Researcher: The site on this target, a PAS domain-containing protein from Alphaproteobacteria, mixes greasy side chains with charges of both signs. An antibody Fv has to cover the nonpolar parts without paying too much for stripping water from the charged ones.

The target sequence is: MSRRYHQSAAMEQVMHQIVKSFHDYWTSLKGEGDVPLFLDFNIAEVPTEAVPYLSLIQVEENPRRFKYRLAGTSIAAAYSEDISGKYLDELDMGGNQKRYLEDFNRVVDSRTTNNRQESYTLEDGTRYSFEGWLFPFVGLEGKVSRIVILAVDSYNRPTSAVPCFLSSLSK

The starting Fv is: VH: QITLKESGPTLVKPTQTLTLTCTVSGFSLTDRNVHWIRQPPGKALEWLGVITELDIKYYNAAFMSRLTITKDNSKNQVVLTMNNMDPVDTATYYCARDREGGTFFEYWGQGTLVTVSS VL: DIQMTQSPSSLSASVGDRVTITCKASQDILNELAWYQQKPGKAPKLLIYDASTLQTGVPDRFSGSGYGTDFTFTISSLQPEDIATYFCQQVIRLPLTFGQGTKLEIK

Backbone model:
């Protein structure tokens, strides 16, 4: 009991530190602008603790779609190449597809970050915590062309995307 | 039908200014970025710079001091100006259009060889 | 600047052979890599983007793989029309940079 709750609280603090470290990196690239240029993104400069939790989305227009791309070695190992090049509207997100796609659209249209923080008590009494962030980046044309997904949970494992993880959990 | 075509002089003397025009068709310069790339004979391609759909310019630092890229959206023309030409600048010069959301080149002009010699 | 180093610089192979070309980036470029074919006297033609995705209209005998710094381009069964120089390009950071090329000849 106390060991499980203590470990869960410690894990939530680690999750927040990982998120903070990447958010600070993203903010540093932004400079005086509102959204950093993706060509300034350098995986070698990303805080090492955040790298396993990143996923990369390409934004397409006319029509607007979100295409999943590979990012980081652990993400590639967890999700095979068969997920590379797939659109988020083609993935099984459980009942949450509309909500998550609305978040992606909001990030593109507002040119701001988006986050969700959720906690549940599972059937076995284990506390599950999740923190998901969307970080926009612009292309040379000044439009949001990439979104970095940072998704961490209290299982302390890499996740590729918030929708995919929550779809698995909701079953 | 998307096309790009480079035009301008094929022979330039050292110290002179090179002006090349890229004429595009099948798309609007307000919708896509156009890059200039050159290839010295037998050597690797060298990226020179880009002008974006919003008139933002990025140049390769190695050429920045003598390079200007401009465009006229109504004429479908992108213009490269390169000052103080030297024989090492002898190359085939290409204009190319990138792909939306990427910086790789889906469409290329046929290229024009510019020789710099006395 | 990110250097792109190709290997080999040239090679000869017979029709029907499997051909492999490698490209190494001096820094981690994720999967942000493109492959081009350039025939003598012509502009480059895009074959592969995102390291492994075939451009529309490109025959499936061409393939690419890799992530990070080490990338591979393969022609599964060489055809006579594949005589060309092949280039990789990193697309993650300005200035955009290209490999020095691999000249492919058929014996």

Modeller: Every structure and outcome here is a computed prediction, with no binding measurement behind it. Binder residues are marked VH or VL, and numbering runs sequentially along each chain rather than following an antibody scheme. Each step is compared with the working design, the best one up to that point.

Researcher: The first step combines VL D50G/L94V, in CDR-L2 and CDR-L3. What happens?

Modeller: The pair is predicted to diminish binding sharply, so the starting Fv stays. VL Asp50 forms a salt bridge with target Arg69, and VL Leu94 rests against target Leu39. Glycine removes the charge and valine shortens the nonpolar reach. The variant has no reliable docked arrangement, and either edit, or both, could be responsible.

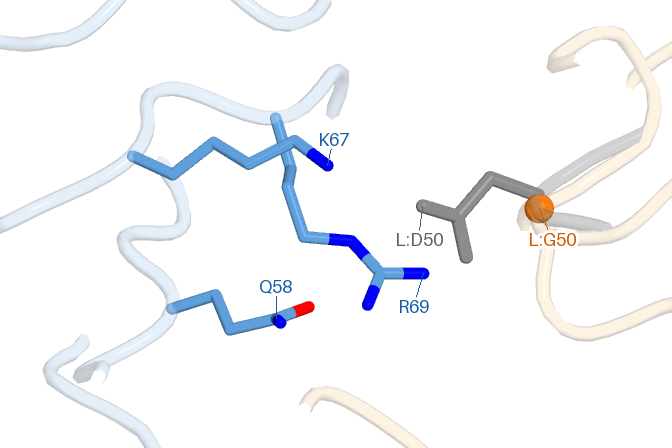
VL D50G is overlaid on the earlier design's pose, with the old side chain in gray, the new residue in orange and target Gln58, Lys67 and Arg69 in blue. These views use one predicted model apiece and draw its polar contacts as dashes; the text goes by what most predictions agree on, which may be fewer bonds.

Researcher: What about VH Y58V, in CDR-H2?

Modeller: Predicted binding is greatly diminished, and the edit is dropped. VH Tyr58 lies against target Leu140, in a loop. A short, branched valine probably cannot cover that leucine as an aromatic ring does, though the variant's placement is too uncertain to show its contacts.

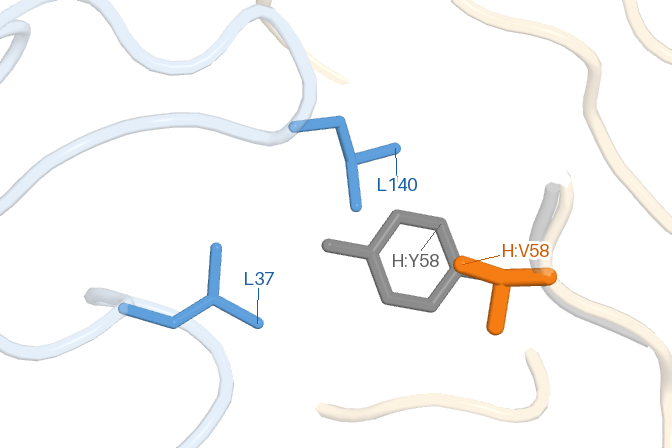
VH Y58V is laid onto the earlier design's pose beside target Leu37 and Leu140.

Researcher: And VL V91T, in CDR-L3?

Modeller: It is predicted to boost binding greatly and enters the working design. Threonine resembles valine in shape, with a hydroxyl replacing a methyl, and both only graze target Leu39. The gains appear in CDR-H3: VH Glu100 packs against target Glu141, the VH Gly101 backbone hydrogen-bonds to that same residue, and VH Thr103 meets target Leu39. This suggests an indirect effect on how CDR-H3 sits, since the local contact explains little.

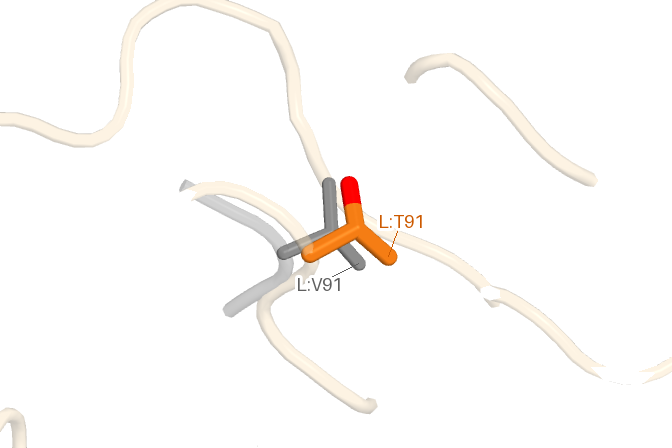
VL V91T is shown with no target residue near enough to be drawn.

Researcher: How does VH G102E, in CDR-H3, fare?

Modeller: The prediction is a boost to binding, so it is carried forward. The glycine has no lasting contact with the target, whereas the glutamate forms salt bridges with target Arg69 and Arg146, both on strands. VL Tyr67, a framework residue, loses hydrogen bonds to the backbone of target Leu70 and Gly72. Extending a polar side chain toward the arginines apparently outweighs that cost.

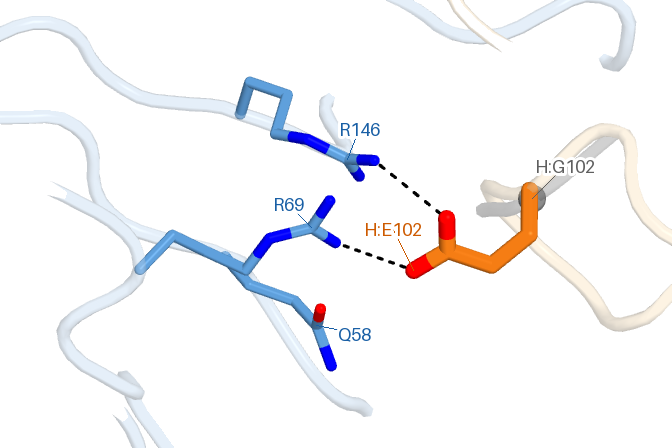
VH G102E appears with target Gln58, Arg69 and Arg146.

Researcher: What does VH N33F do in CDR-H1?

Modeller: It is predicted to diminish binding severely, and the asparagine stays. VH Asn33 only brushes target Leu140 and Glu141, yet with phenylalanine the complex cannot be modelled with confidence. Perhaps the ring is too bulky for the space. A light contact need not mean there is room to grow.

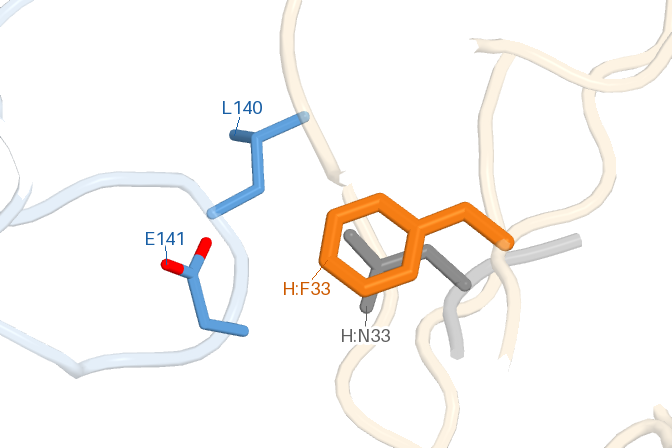
VH N33F is drawn beside target Leu140 and Glu141.

Researcher: The next step is VH V50Y/E102D, in CDR-H2 and CDR-H3. How does it compare?

Modeller: Together they greatly diminish predicted binding, and neither is kept. VH Val50 touches target Leu140, while VH Glu102 pairs with target Arg69 and Arg146. Tyrosine might crowd the leucine, and aspartate, one carbon shorter, might fall short of the arginines. With two edits and no trustworthy pose, those possibilities cannot be separated.

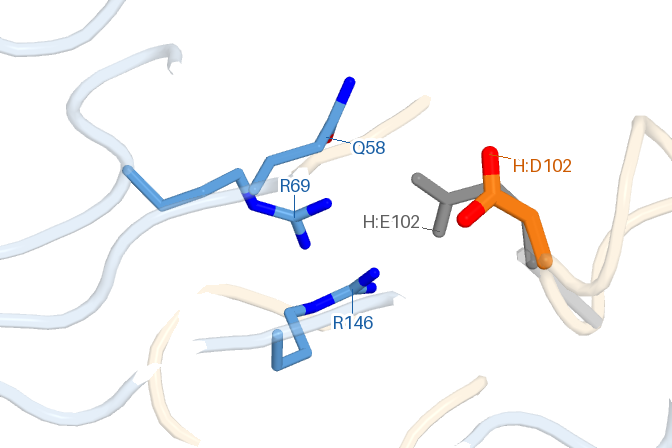
VH E102D is superimposed on the earlier design's pose with target Gln58, Arg69 and Arg146.

Researcher: What comes of VH G101I, in CDR-H3?

Modeller: This edit is expected to diminish binding, so glycine remains. The VH Gly101 backbone hydrogen-bonds to target Glu141 and Arg146. Isoleucine keeps only the second bond, while adding packing against target Gln58, Glu60 and Ser145. VH Glu102 also loses its salt bridge to target Arg146. The lost polar contacts seem to count for more than the new packing, even with a close approach of like charges between VH Glu100 and target Glu141 relieved.

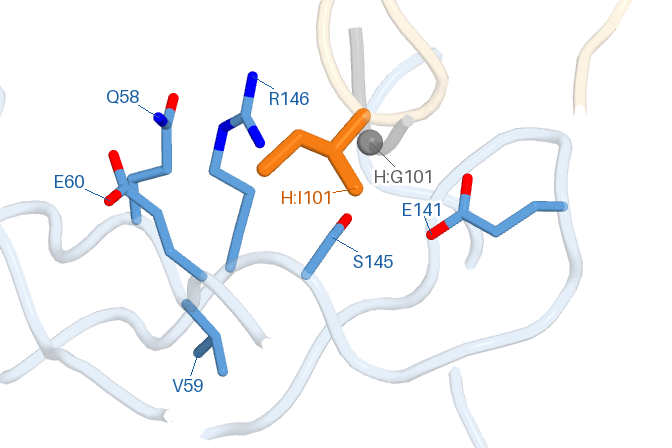
VH G101I is shown among target Gln58, Val59, Glu60, Glu141, Ser145 and Arg146.

Researcher: And VL R93L, in CDR-L3?

Modeller: Binding is predicted to diminish steeply, and the edit is set aside. VL Arg93 hydrogen-bonds to the backbone of target Phe41 and lies along target Asn42. Leucine touches target Asp40 and Asn42, but its side chain cannot donate a hydrogen bond. Although VL Gln27 gains a bond to target Asn42, VL Leu30 loses contact with target Ile43 and VH Gly101 loses its bond to target Arg146. The binder's arginine may therefore help seat both chains.

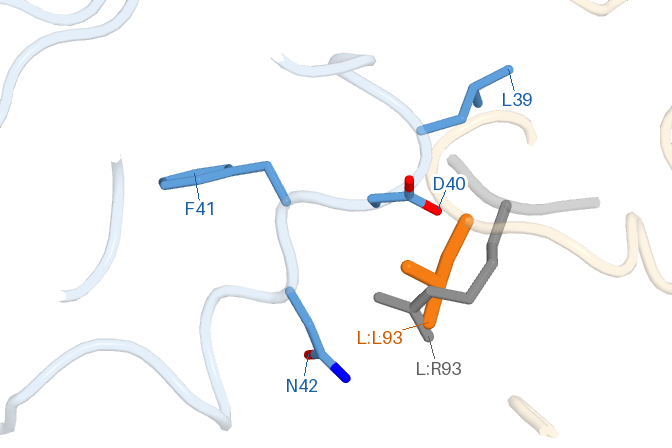
VL R93L appears next to target Leu39, Asp40, Phe41 and Asn42.

Researcher: Back in CDR-H3, what does VH E102Q do?

Modeller: Predicted binding is about unchanged, and the working design keeps glutamate. Glutamine trades both salt bridges for a hydrogen bond to target Gln58, and VH Tyr58 loses contact with target Leu37. A negative charge thus seems optional here. The advantage over glycine may come from a side chain long enough to find a polar partner.

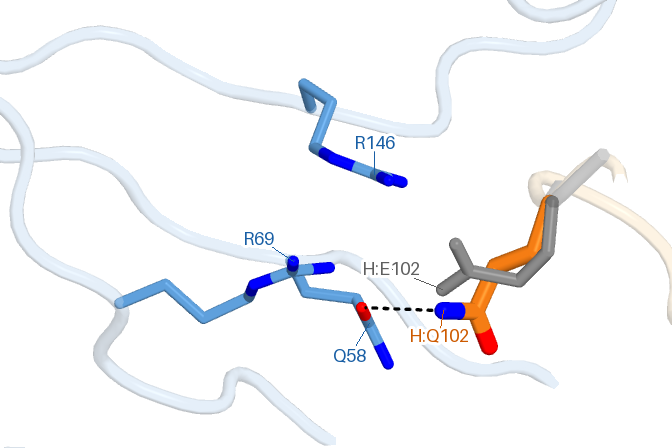
VH E102Q is drawn with target Gln58, Arg69 and Arg146.

Researcher: How about VH E100D, in the same loop?

Modeller: It is predicted to diminish binding and is not retained. Either acid forms a salt bridge with target Lys143 while pressing against the like-charged target Glu141. The contacts are the same, so they do not explain the difference.

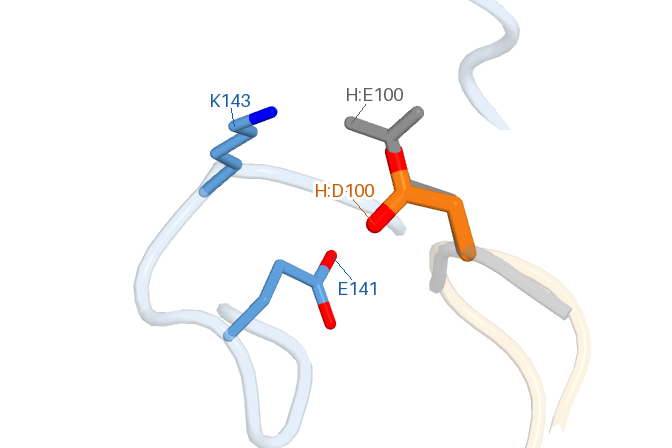
VH E100D is shown with target Glu141 and Lys143.

Researcher: This step joins VH T103M/VL N31D, in CDR-H3 and CDR-L1. What is the result?

Modeller: The combination leaves predicted binding roughly level, and the working design stands. VL Asp31 makes a salt bridge with target Arg69, which the asparagine only skims in the working design. VH Met103 keeps the threonine's contact with target Leu140 but loses target Leu39. Elsewhere, VH Glu102 gains a hydrogen bond to target Gln58, VH Val50 and Tyr58 lose some packing, and VH Gly101 loses its bond to target Arg146. Gains and losses may cancel, but neither edit is seen alone.

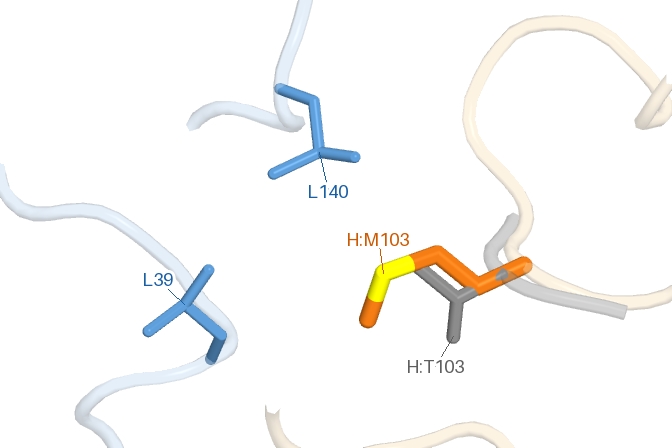
VH T103M appears beside target Leu39 and Leu140.

Researcher: What happens with VL E32M, in CDR-L1?

Modeller: Methionine diminishes predicted binding, so it is left out. VL Glu32 forms salt bridges with target Arg69 and Arg146, and the edit exchanges them for packing against target Phe38, in a helix. VH Glu102 picks up a hydrogen bond to target Gln58, while VH Gly101 loses one to target Glu141. The nonpolar contact apparently does not repay the lost charge pairing.

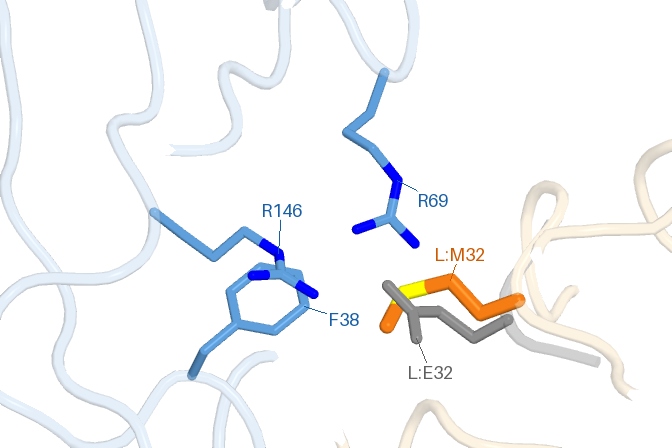
VL E32M is drawn with target Phe38, Arg69 and Arg146.

Researcher: And VH E53V/VL D28N, in CDR-H2 and CDR-L1?

Modeller: This pair is predicted to boost binding, and both edits join the working design. VH Val53 keeps the glutamate's packing against target Glu141 but gives up its salt bridge to target Lys143. VL Asn28 touches target Ile43 just as the aspartate does. Removing an acid beside a target glutamate may ease repulsion, and a neutral residue may be cheaper to bury against isoleucine, but neither edit can take the credit alone.

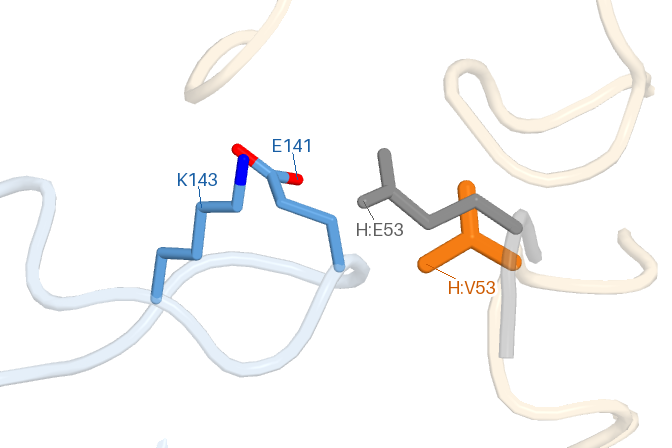
VH E53V is shown beside target Glu141 and Lys143.

Researcher: What does VL E32W do in CDR-L1?

Modeller: Binding is expected to diminish, and the glutamate stays. Tryptophan spreads over target Phe38, Leu56 and Arg69, but cannot make the salt bridges to target Arg69 and Arg146. As with methionine, packing seems a poor substitute for an acid at this position.

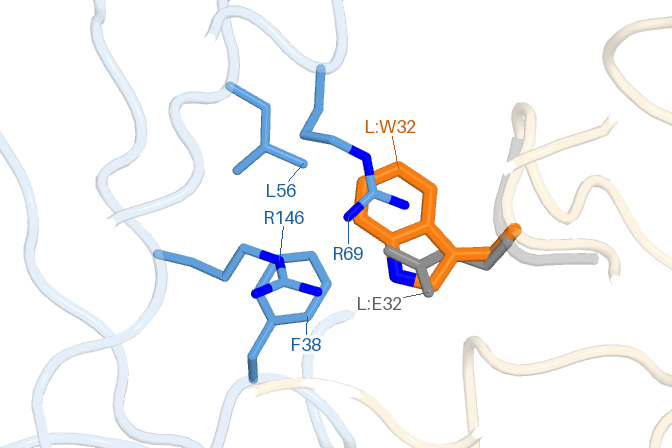
VL E32W appears among target Phe38, Leu56, Arg69 and Arg146.

Researcher: Which design comes out best overall?

Modeller: The one carrying VH E53V/G102E and VL D28N/V91T, which together are predicted to boost binding greatly over the start. Its interface is modelled with confidence.

Its sequence is: VH: QITLKESGPTLVKPTQTLTLTCTVSGFSLTDRNVHWIRQPPGKALEWLGVITVLDIKYYNAAFMSRLTITKDNSKNQVVLTMNNMDPVDTATYYCARDREGETFFEYWGQGTLVTVSS VL: DIQMTQSPSSLSASVGDRVTITCKASQNILNELAWYQQKPGKAPKLLIYDASTLQTGVPDRFSGSGYGTDFTFTISSLQPEDIATYFCQQTIRLPLTFGQGTKLEIK

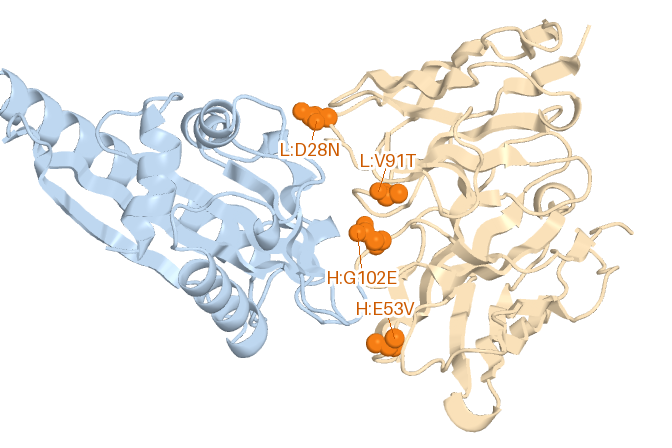
The whole final complex is shown with the target in pale blue, the binder in pale orange and the side chains that differ from the start as orange spheres.

Researcher: So what does this target want from a binder?

Modeller: The predictions favor acids facing target Arg69 and Arg146. VL Glu32 has the clearest case, VL Asp50 adds a salt bridge, and VH position 102 takes glutamate or glutamine about equally well. They also favor close packing around the target's leucines: VH Val50, Thr52, Thr103 and the aromatic Tyr58 on target Leu140, and VL Leu94 with VH Thr103 on target Leu39.

They prefer threonine to valine at VL 91, glutamate to aspartate at VH 100 and, as a pair, neutral residues at VH 53 and VL 28. VH Gly101 and VL Arg93 are worth keeping, probably for their hydrogen bonds. The edits to avoid are those that add bulk at VH 33 or 101, shrink VH Tyr58, or put a hydrophobic side chain in place of VL Glu32 or VL Arg93.